# Side-chain swaps in a nanobody against a RING domain

A leucine wedged in sequence between a cysteine and a histidine was the most distinctive residue of the site on the target, a RING-type domain-containing protein from Eumetazoa. Around it lay loops rich in polar groups and a largely hydrophobic helical surface. The binder was a nanobody (VHH). All structures and binding outcomes described here came from computation, and none was measured.

Target sequence: MHIDMLMERRIKLEALNNHIICTICQGYLIDATTVTECLHTFCKSCLVKHLEENNTCPTCQQVIHQSHPLNYISFDRTMQDIVYKLVPELQDSEFLEQTTVVGYFPTP

Starting nanobody: QVQLVESGGGLVQPGGRLRLSCAASGFTFSDYNMQWYRQSPGTERELVAAIRKFLGLTDYGDSVKGRFTISRDNAKTTVYLEMNSLKPEDTATYYCSAVDNSPRYWGRGTQVTVSS

Residues are numbered sequentially along each chain, without an antibody numbering scheme. In the starting model, the nanobody's N33 (CDR1) packed against that leucine, L39, and hydrogen-bonded to the backbone of the target's C38. The nanobody's Q35, Y37 and R104 bonded to the backbone of the target's E37, while CDR2 reached across to the helices. Each mutant was made from the best design available at the time, called the template, and was compared with it.

## R52L and P103T

The nanobody's R52, in CDR2, formed a salt bridge with the target's D76, whereas P103, in CDR3, only grazed the target's Q62. With leucine and threonine in their places, predicted binding was far weaker, and the template was kept.

The mutant had no reliable pose from which to read contacts. Leucine cannot pair with a carboxylate, so loss of the salt bridge was a plausible cause, although the proline swap could also have altered CDR3.

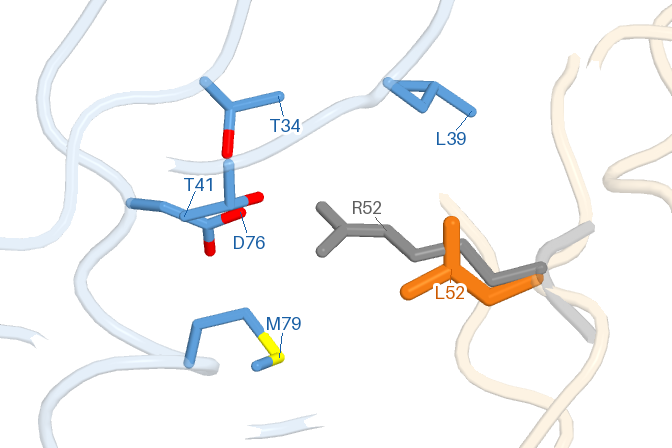
R52L is shown near the target's L39 and D76, with the mutant laid onto the earlier pose, the old side chain in gray, the new one in orange and target residues in blue. In every panel, a dashed line is a polar contact in that particular model; the text counts only contacts that most of the models share.

## R104N

R104, in CDR3, hydrogen-bonded to the target's Q62 and to the backbone of E37. Swapping it for asparagine made predicted binding much weaker, so the arginine stayed.

No dependable placement of the mutant emerged. Asparagine can donate hydrogen bonds, but it is neutral and much shorter, and it probably could not reach the arginine's partners.

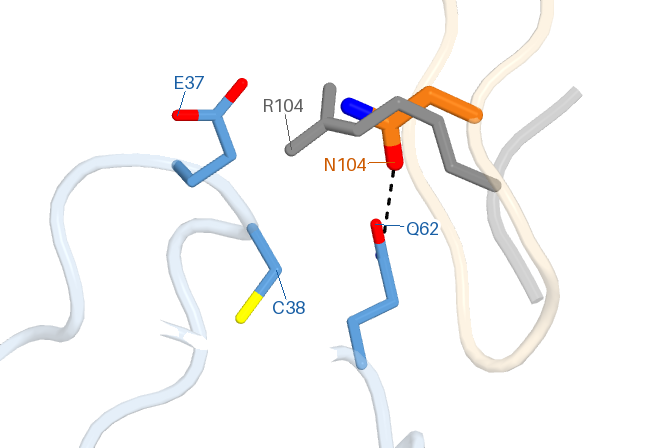
R104N is shown beside the target's E37, C38 and Q62.

## L57V and R104H

This mutant changed L57 of CDR2, which lay against the target's helical T78 and I82, together with R104, the partner of E37 and Q62. Predicted binding was essentially unchanged, and neither swap was adopted.

The nanobody, however, was modelled in a different pose. V57 now rested on the target's R10, L13 and E14, while H104 bonded to the backbone of I24 and packed against C25. The tie therefore compared two different interfaces and did not show that the original site tolerated either swap.

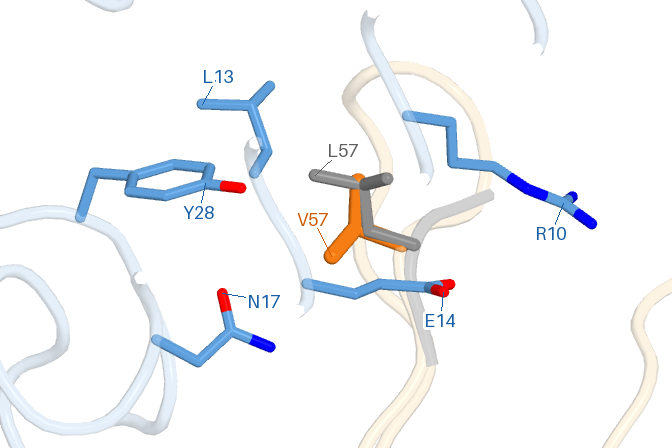
L57V is shown near the target's R10, L13 and E14, with the old binder laid onto the new pose.

## F54S

The ring of F54, in CDR2, nestled among the target's H19, I20, M79 and I82. Serine at this position gave far weaker predicted binding and was discarded.

The model could not settle on a complex. A small hydroxyl-bearing side chain would leave this mostly hydrophobic patch uncovered, which likely explained the loss.

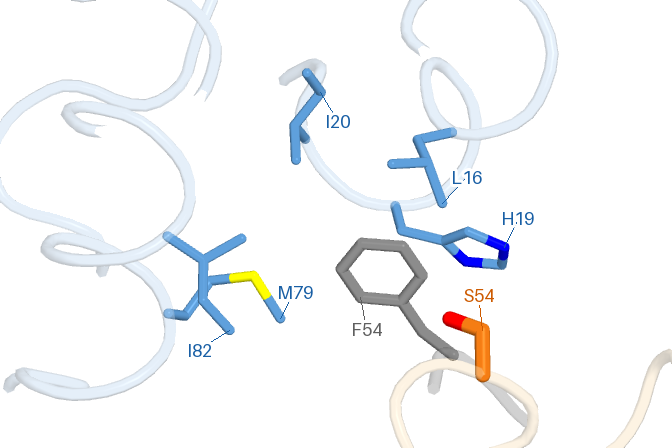
F54S is shown among the target's L16, H19, I20, M79 and I82.

## L57I and P103A

Here the nanobody's L57, against the target's T78 and I82, became isoleucine, and P103, at the fringe of the target's Q62, became alanine. Predicted binding was stronger, and this mutant became the template.

I57 kept the leucine's partners, and A103 still only brushed Q62. The new contact appeared elsewhere in CDR3, where N101 formed a hydrogen bond with the target's H40. Removing the proline may have let the loop adjust, or isoleucine may have fitted the helix better, but neither swap was tested alone.

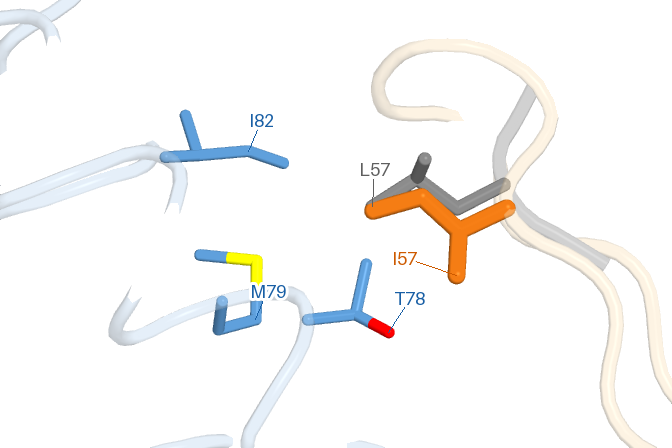
L57I is shown against the target's T78, M79 and I82.

## N101H and A103Q

In the new template, the nanobody's N101 bonded to the target's H40 and leaned on T59, while A103 had little contact with Q62. Enlarging them to histidine and glutamine left predicted binding far weaker, and the template stood.

No trustworthy pose was obtained. An imidazole might not reproduce the hydrogen-bond geometry of the compact amide, and the added bulk at either position could have crowded CDR3.

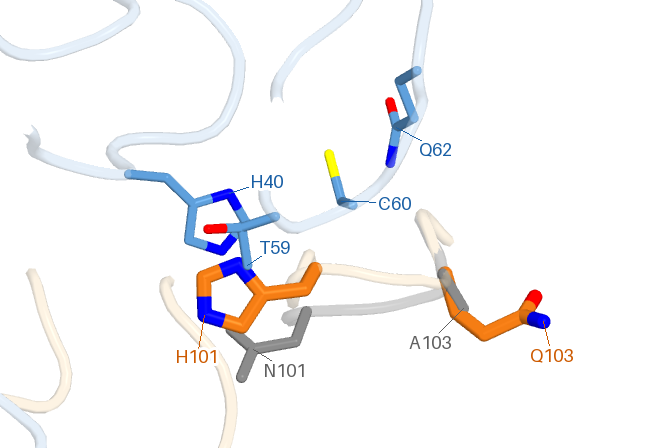
N101H and A103Q are shown near the target's H40, T59, C60 and Q62, with the mutant laid onto the earlier pose.

## Q35S and R104S

The nanobody's Q35 and R104 both hydrogen-bonded to the backbone of the target's E37, and Q35 also packed against L39. The double serine mutant was predicted to bind more weakly and was not carried forward.

Its position on the target was uncertain. Serine was probably too short to reach the E37 backbone from either position, though the two contributions could not be separated.

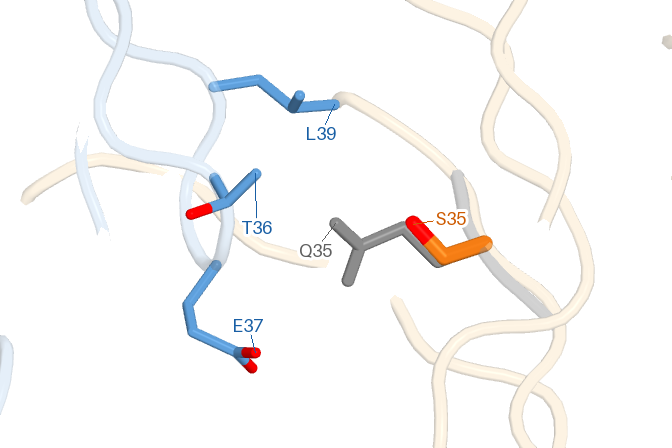
Q35S is shown near the target's T36, E37 and L39, with the mutant laid onto the earlier pose.

## D31T

D31, in CDR1, made no lasting contact with the target. Predicted binding weakened when it became threonine, so the aspartate was retained.

T31 did not engage the target either, and the contacts offered no explanation. An effect on loop shape or overall charge was possible.

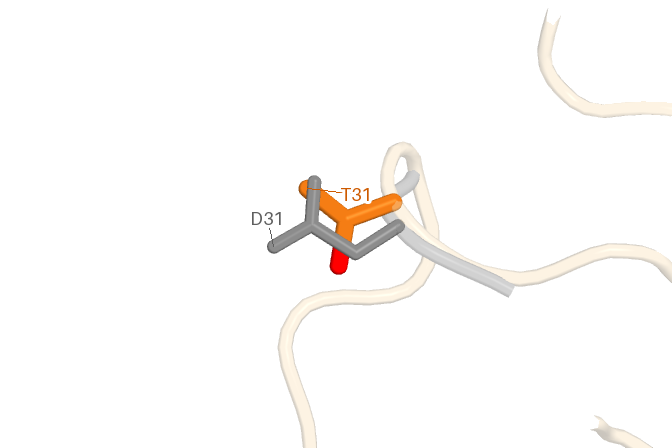
D31T is shown with no target residue close enough to be drawn.

## Q35E

This swap turned the amide of the nanobody's Q35, which bonded to the target's E37 backbone and touched L39, into a carboxylate. Much weaker binding was predicted, and the template was unchanged.

The mutant could not be placed with confidence. Glutamate has nearly the shape of glutamine, which pointed to chemistry as the cause: it lacks the amide's hydrogen-bond donor and would bring a negative charge close to the acidic E37.

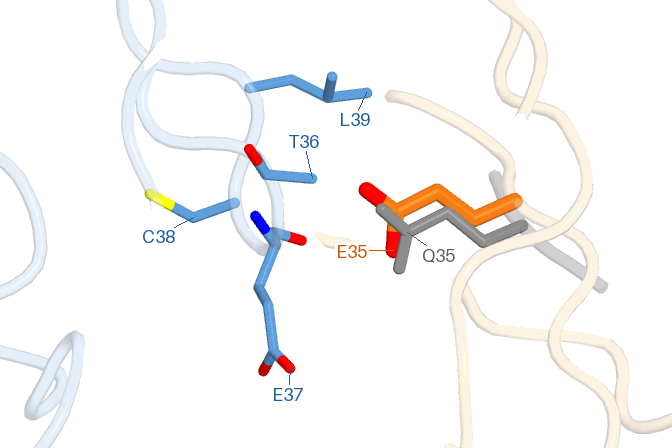
Q35E is shown beside the target's T36, E37, C38 and L39.

## F54V and R104G

Valine replaced the nanobody's F54, which covered the target's H19, I20, M79 and I82, and glycine replaced R104, which bonded to the E37 backbone. The pair weakened predicted binding and was dropped.

The nanobody moved to another pose, with V54 against the target's Y28 and V87 and with G104 making no persistent contact. Shrinking side chains in both the helical and the loop regions of the interface probably left too little to hold the original arrangement.

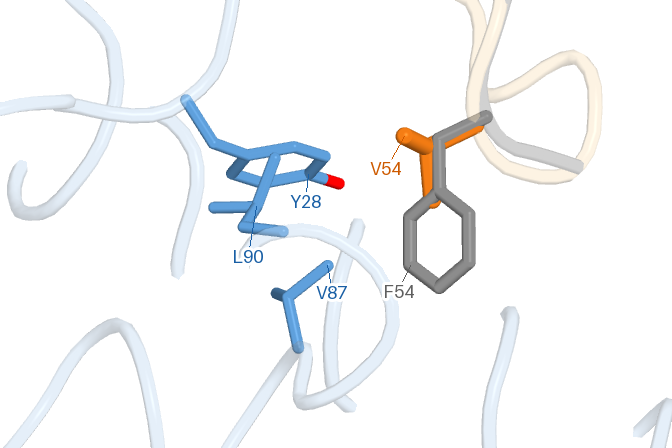
F54V is shown near the target's Y28, V87 and L90, with the old binder laid onto the new pose.

## V99L and A103K

In CDR3, V99 packed against the target's C38 and A103 skimmed Q62. With leucine and lysine substituted, predicted binding was weaker, and both swaps were set aside.

L99 still touched C38, while K103 found no stable partner. The nanobody's N33, however, lost its hydrogen bond to the C38 backbone. The larger leucine may have pushed these neighbours apart, although a role for the lysine could not be excluded.

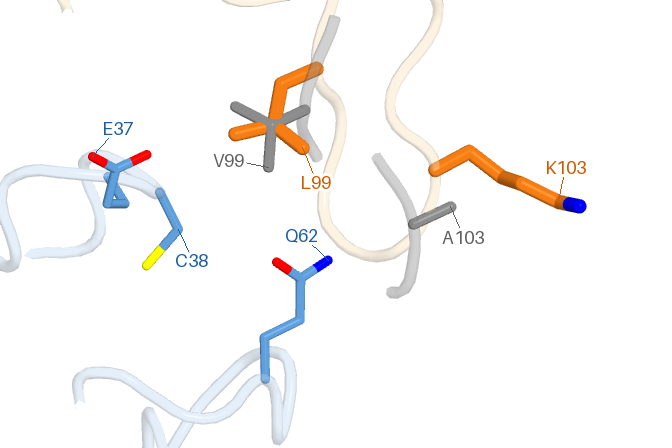
V99L and A103K are shown near the target's E37, C38 and Q62.

## R104M

Methionine was tried in place of the nanobody's R104, which bonded to the backbone of the target's E37. The result was far weaker predicted binding, and the template again kept its arginine.

No convincing complex was modelled. Methionine preserves much of arginine's length but has neither its charge nor its hydrogen-bond donors. Read alongside R104N, this suggested that the original pose needed both reach and a donating, probably cationic, tip.

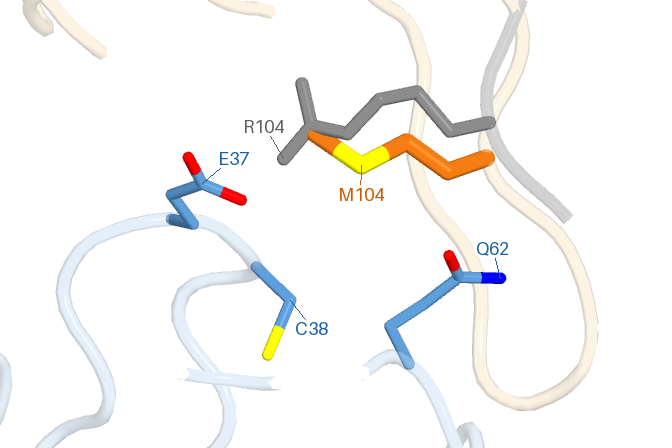
R104M is shown beside the target's E37, C38 and Q62.

## F54I and D100N

This mutant combined a swap at the nanobody's F54, on the target's H19, I20, M79 and I82, with one at D100 in CDR3. D100 had bonded through its backbone to the target's H40 at the start, but in this template it only grazed H40 and C60. Predicted binding became much weaker, and neither swap was kept.

The pose was unresolved. Isoleucine is hydrophobic but may have been too small and too branched to stand in for a flat ring, and removing the charge of D100 could also have contributed.

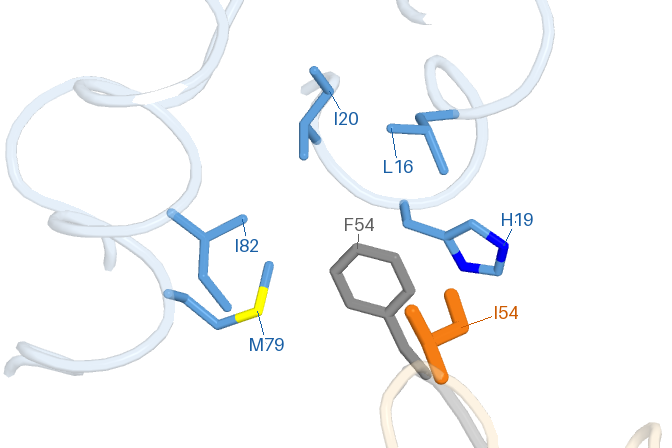
F54I is shown among the target's L16, H19, I20, M79 and I82, with the mutant laid onto the earlier pose.

## F54M

Here the nanobody's F54 alone was changed, placing a flexible hydrophobic chain opposite the target's H19, I20, M79 and I82. Binding was predicted to be far weaker, and phenylalanine remained.

The mutant lacked a reliable pose. Hydrophobicity alone was apparently insufficient, and the results with serine, valine, isoleucine and methionine were all consistent with a need for a broad, rigid aromatic ring.

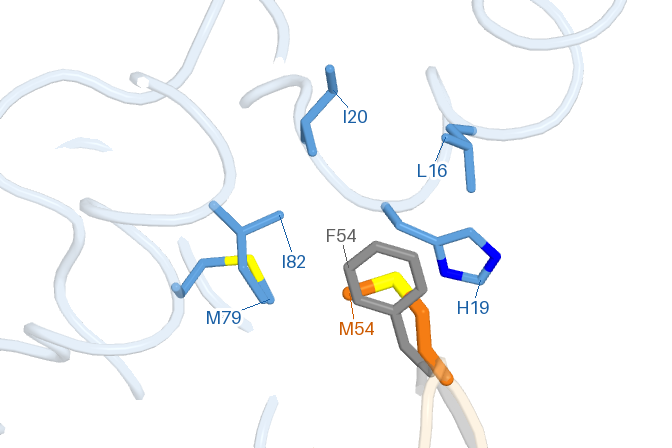
F54M is shown among the target's L16, H19, I20, M79 and I82.

## Y32F

Y32, in CDR1, had no consistent contact with the target. Removing its hydroxyl strengthened predicted binding, and the Y32F mutant took over as the template.

F32 likewise stayed clear of the target, so contacts did not account for the gain. It may have subtly changed the support for the adjacent N33, but this was conjecture.

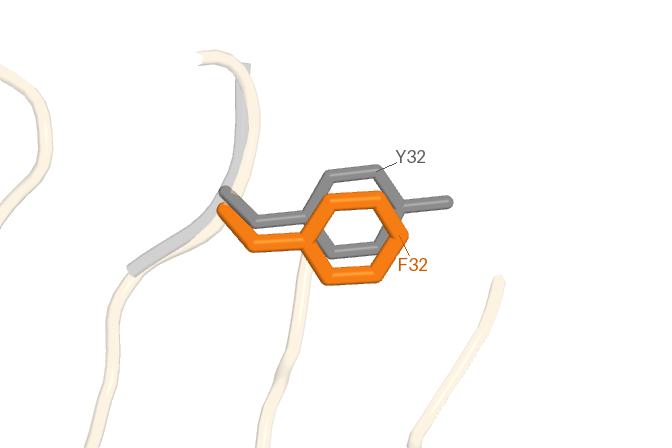
Y32F is shown with no target residue near enough to be drawn.

## A50G

The methyl group of A50, in CDR2, packed against the target's L39. Stronger binding was predicted with glycine there, and the swap was carried into the template.

G50 hardly touched L39, so the gain came with less direct contact. Removing the methyl may have given the leucine room to settle among the nanobody's N33, Q35 and R52, or allowed the backbone to relax.

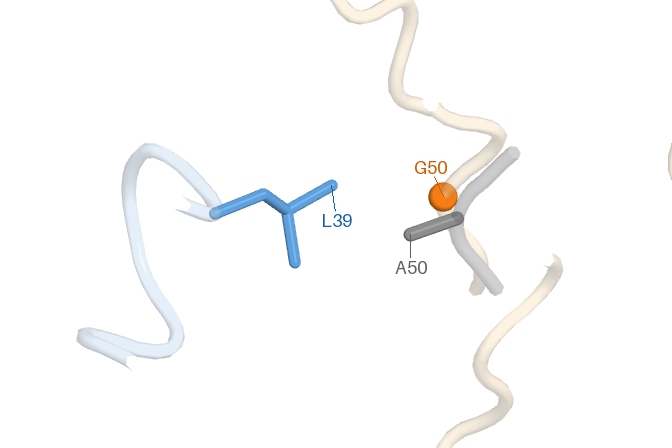
A50G is shown next to the target's L39.

## N33S and N101T

The nanobody's N33 bonded to the target's C38 backbone and packed against L39, while N101 bonded to H40 and touched T59. Exchanging these amides for the hydroxyls of serine and threonine made predicted binding far weaker, and the template was retained.

The model gave no firm placement. Both replacements hold their polar groups closer to the main chain and may have fallen short of their partners, but either swap could have dominated.

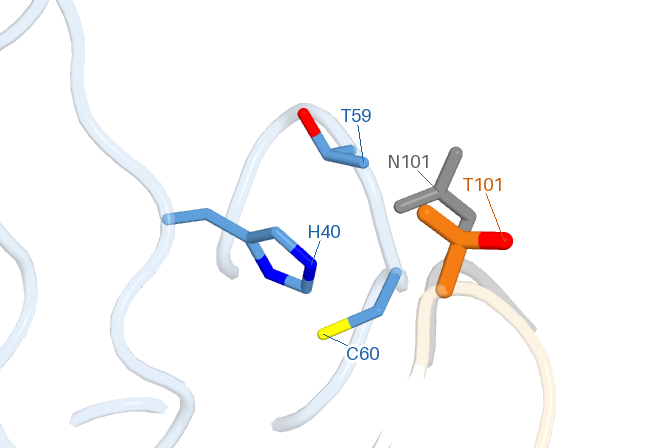
N101T is shown near the target's H40, T59 and C60.

## K53S

K53, in CDR2, made only glancing contact with the target's H19. Serine left predicted binding about where it was, and the swap was not adopted.

S53 had no regular contact with the target. The lysine therefore seemed to contribute little, despite lying between R52 and F54.

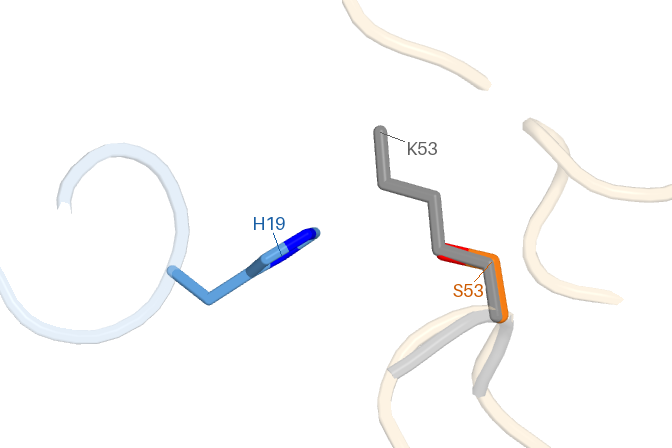
K53S is shown near the target's H19.

## D31T with F32 and G50 present

D31T was repeated on the template that now carried Y32F and A50G, where the nanobody's D31 still had no settled target contact. Predicted binding was once more weaker, and the swap was rejected.

T31 again made no steady contact. The preference for aspartate thus held in both backgrounds, without an explanation at the interface.

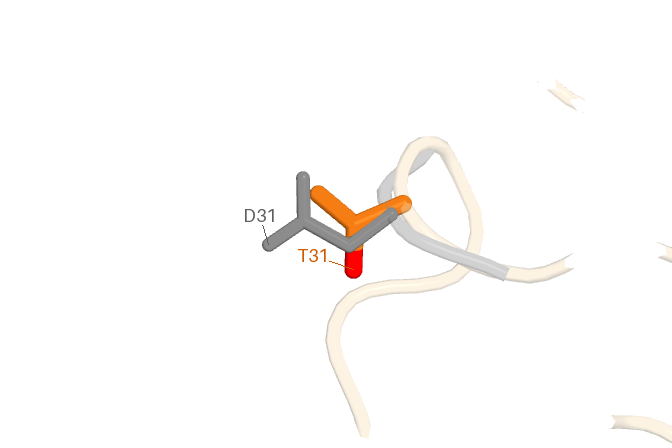
D31T is shown in the later template, with no target residue close enough to be drawn.

## The final design and what the target favored

The best design carried Y32F, A50G, L57I and P103A. Its predicted binding was far stronger than that of the starting nanobody, although the modelled interface was only moderately certain.

Final nanobody: QVQLVESGGGLVQPGGRLRLSCAASGFTFSDFNMQWYRQSPGTERELVAGIRKFLGITDYGDSVKGRFTISRDNAKTTVYLEMNSLKPEDTATYYCSAVDNSARYWGRGTQVTVSS

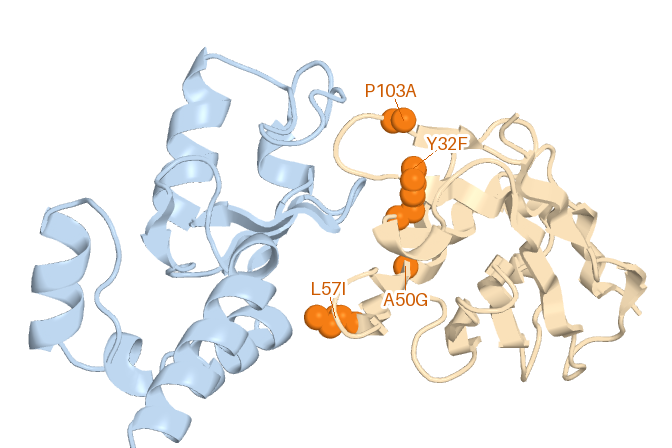
The whole final complex is shown with the target in pale blue, the nanobody in pale orange and side chains that differ from the start as orange spheres.

On the target's helices, the predictions favored an aromatic ring at nanobody position 54, covering H19, I20, M79 and I82. Aliphatic side chains flanked it, with L55 on the target's I82 and I57 on T78, M79 and I82. The nanobody's R52 paired with D76 and lay against L39, and that leucine was better accommodated by glycine than by alanine at position 50.

Along the target's stretch from T36 to H40, the predictions favored hydrogen-bond donors of the right length. The nanobody's Q35 bonded to the T36 and E37 backbone, Y37 to E37, R104 to the E37 backbone and Q62, N33 to the C38 backbone, and N101 to H40. Hydrophobic support came from its L47 on T36 and V99 on C38. Of these positions, only 35 and 104 were tested by single swaps. Away from the contacts, aspartate was preferred to threonine at 31 and phenylalanine to tyrosine at 32.

The predictions argued against a non-aromatic residue at 54, a negative charge at 35, and a shorter or nonpolar side chain at 104. Less certainly, because those swaps came in pairs, they also disfavored losing the R52 salt bridge, replacing the asparagines at 33 and 101, and adding bulk at 99 and 103.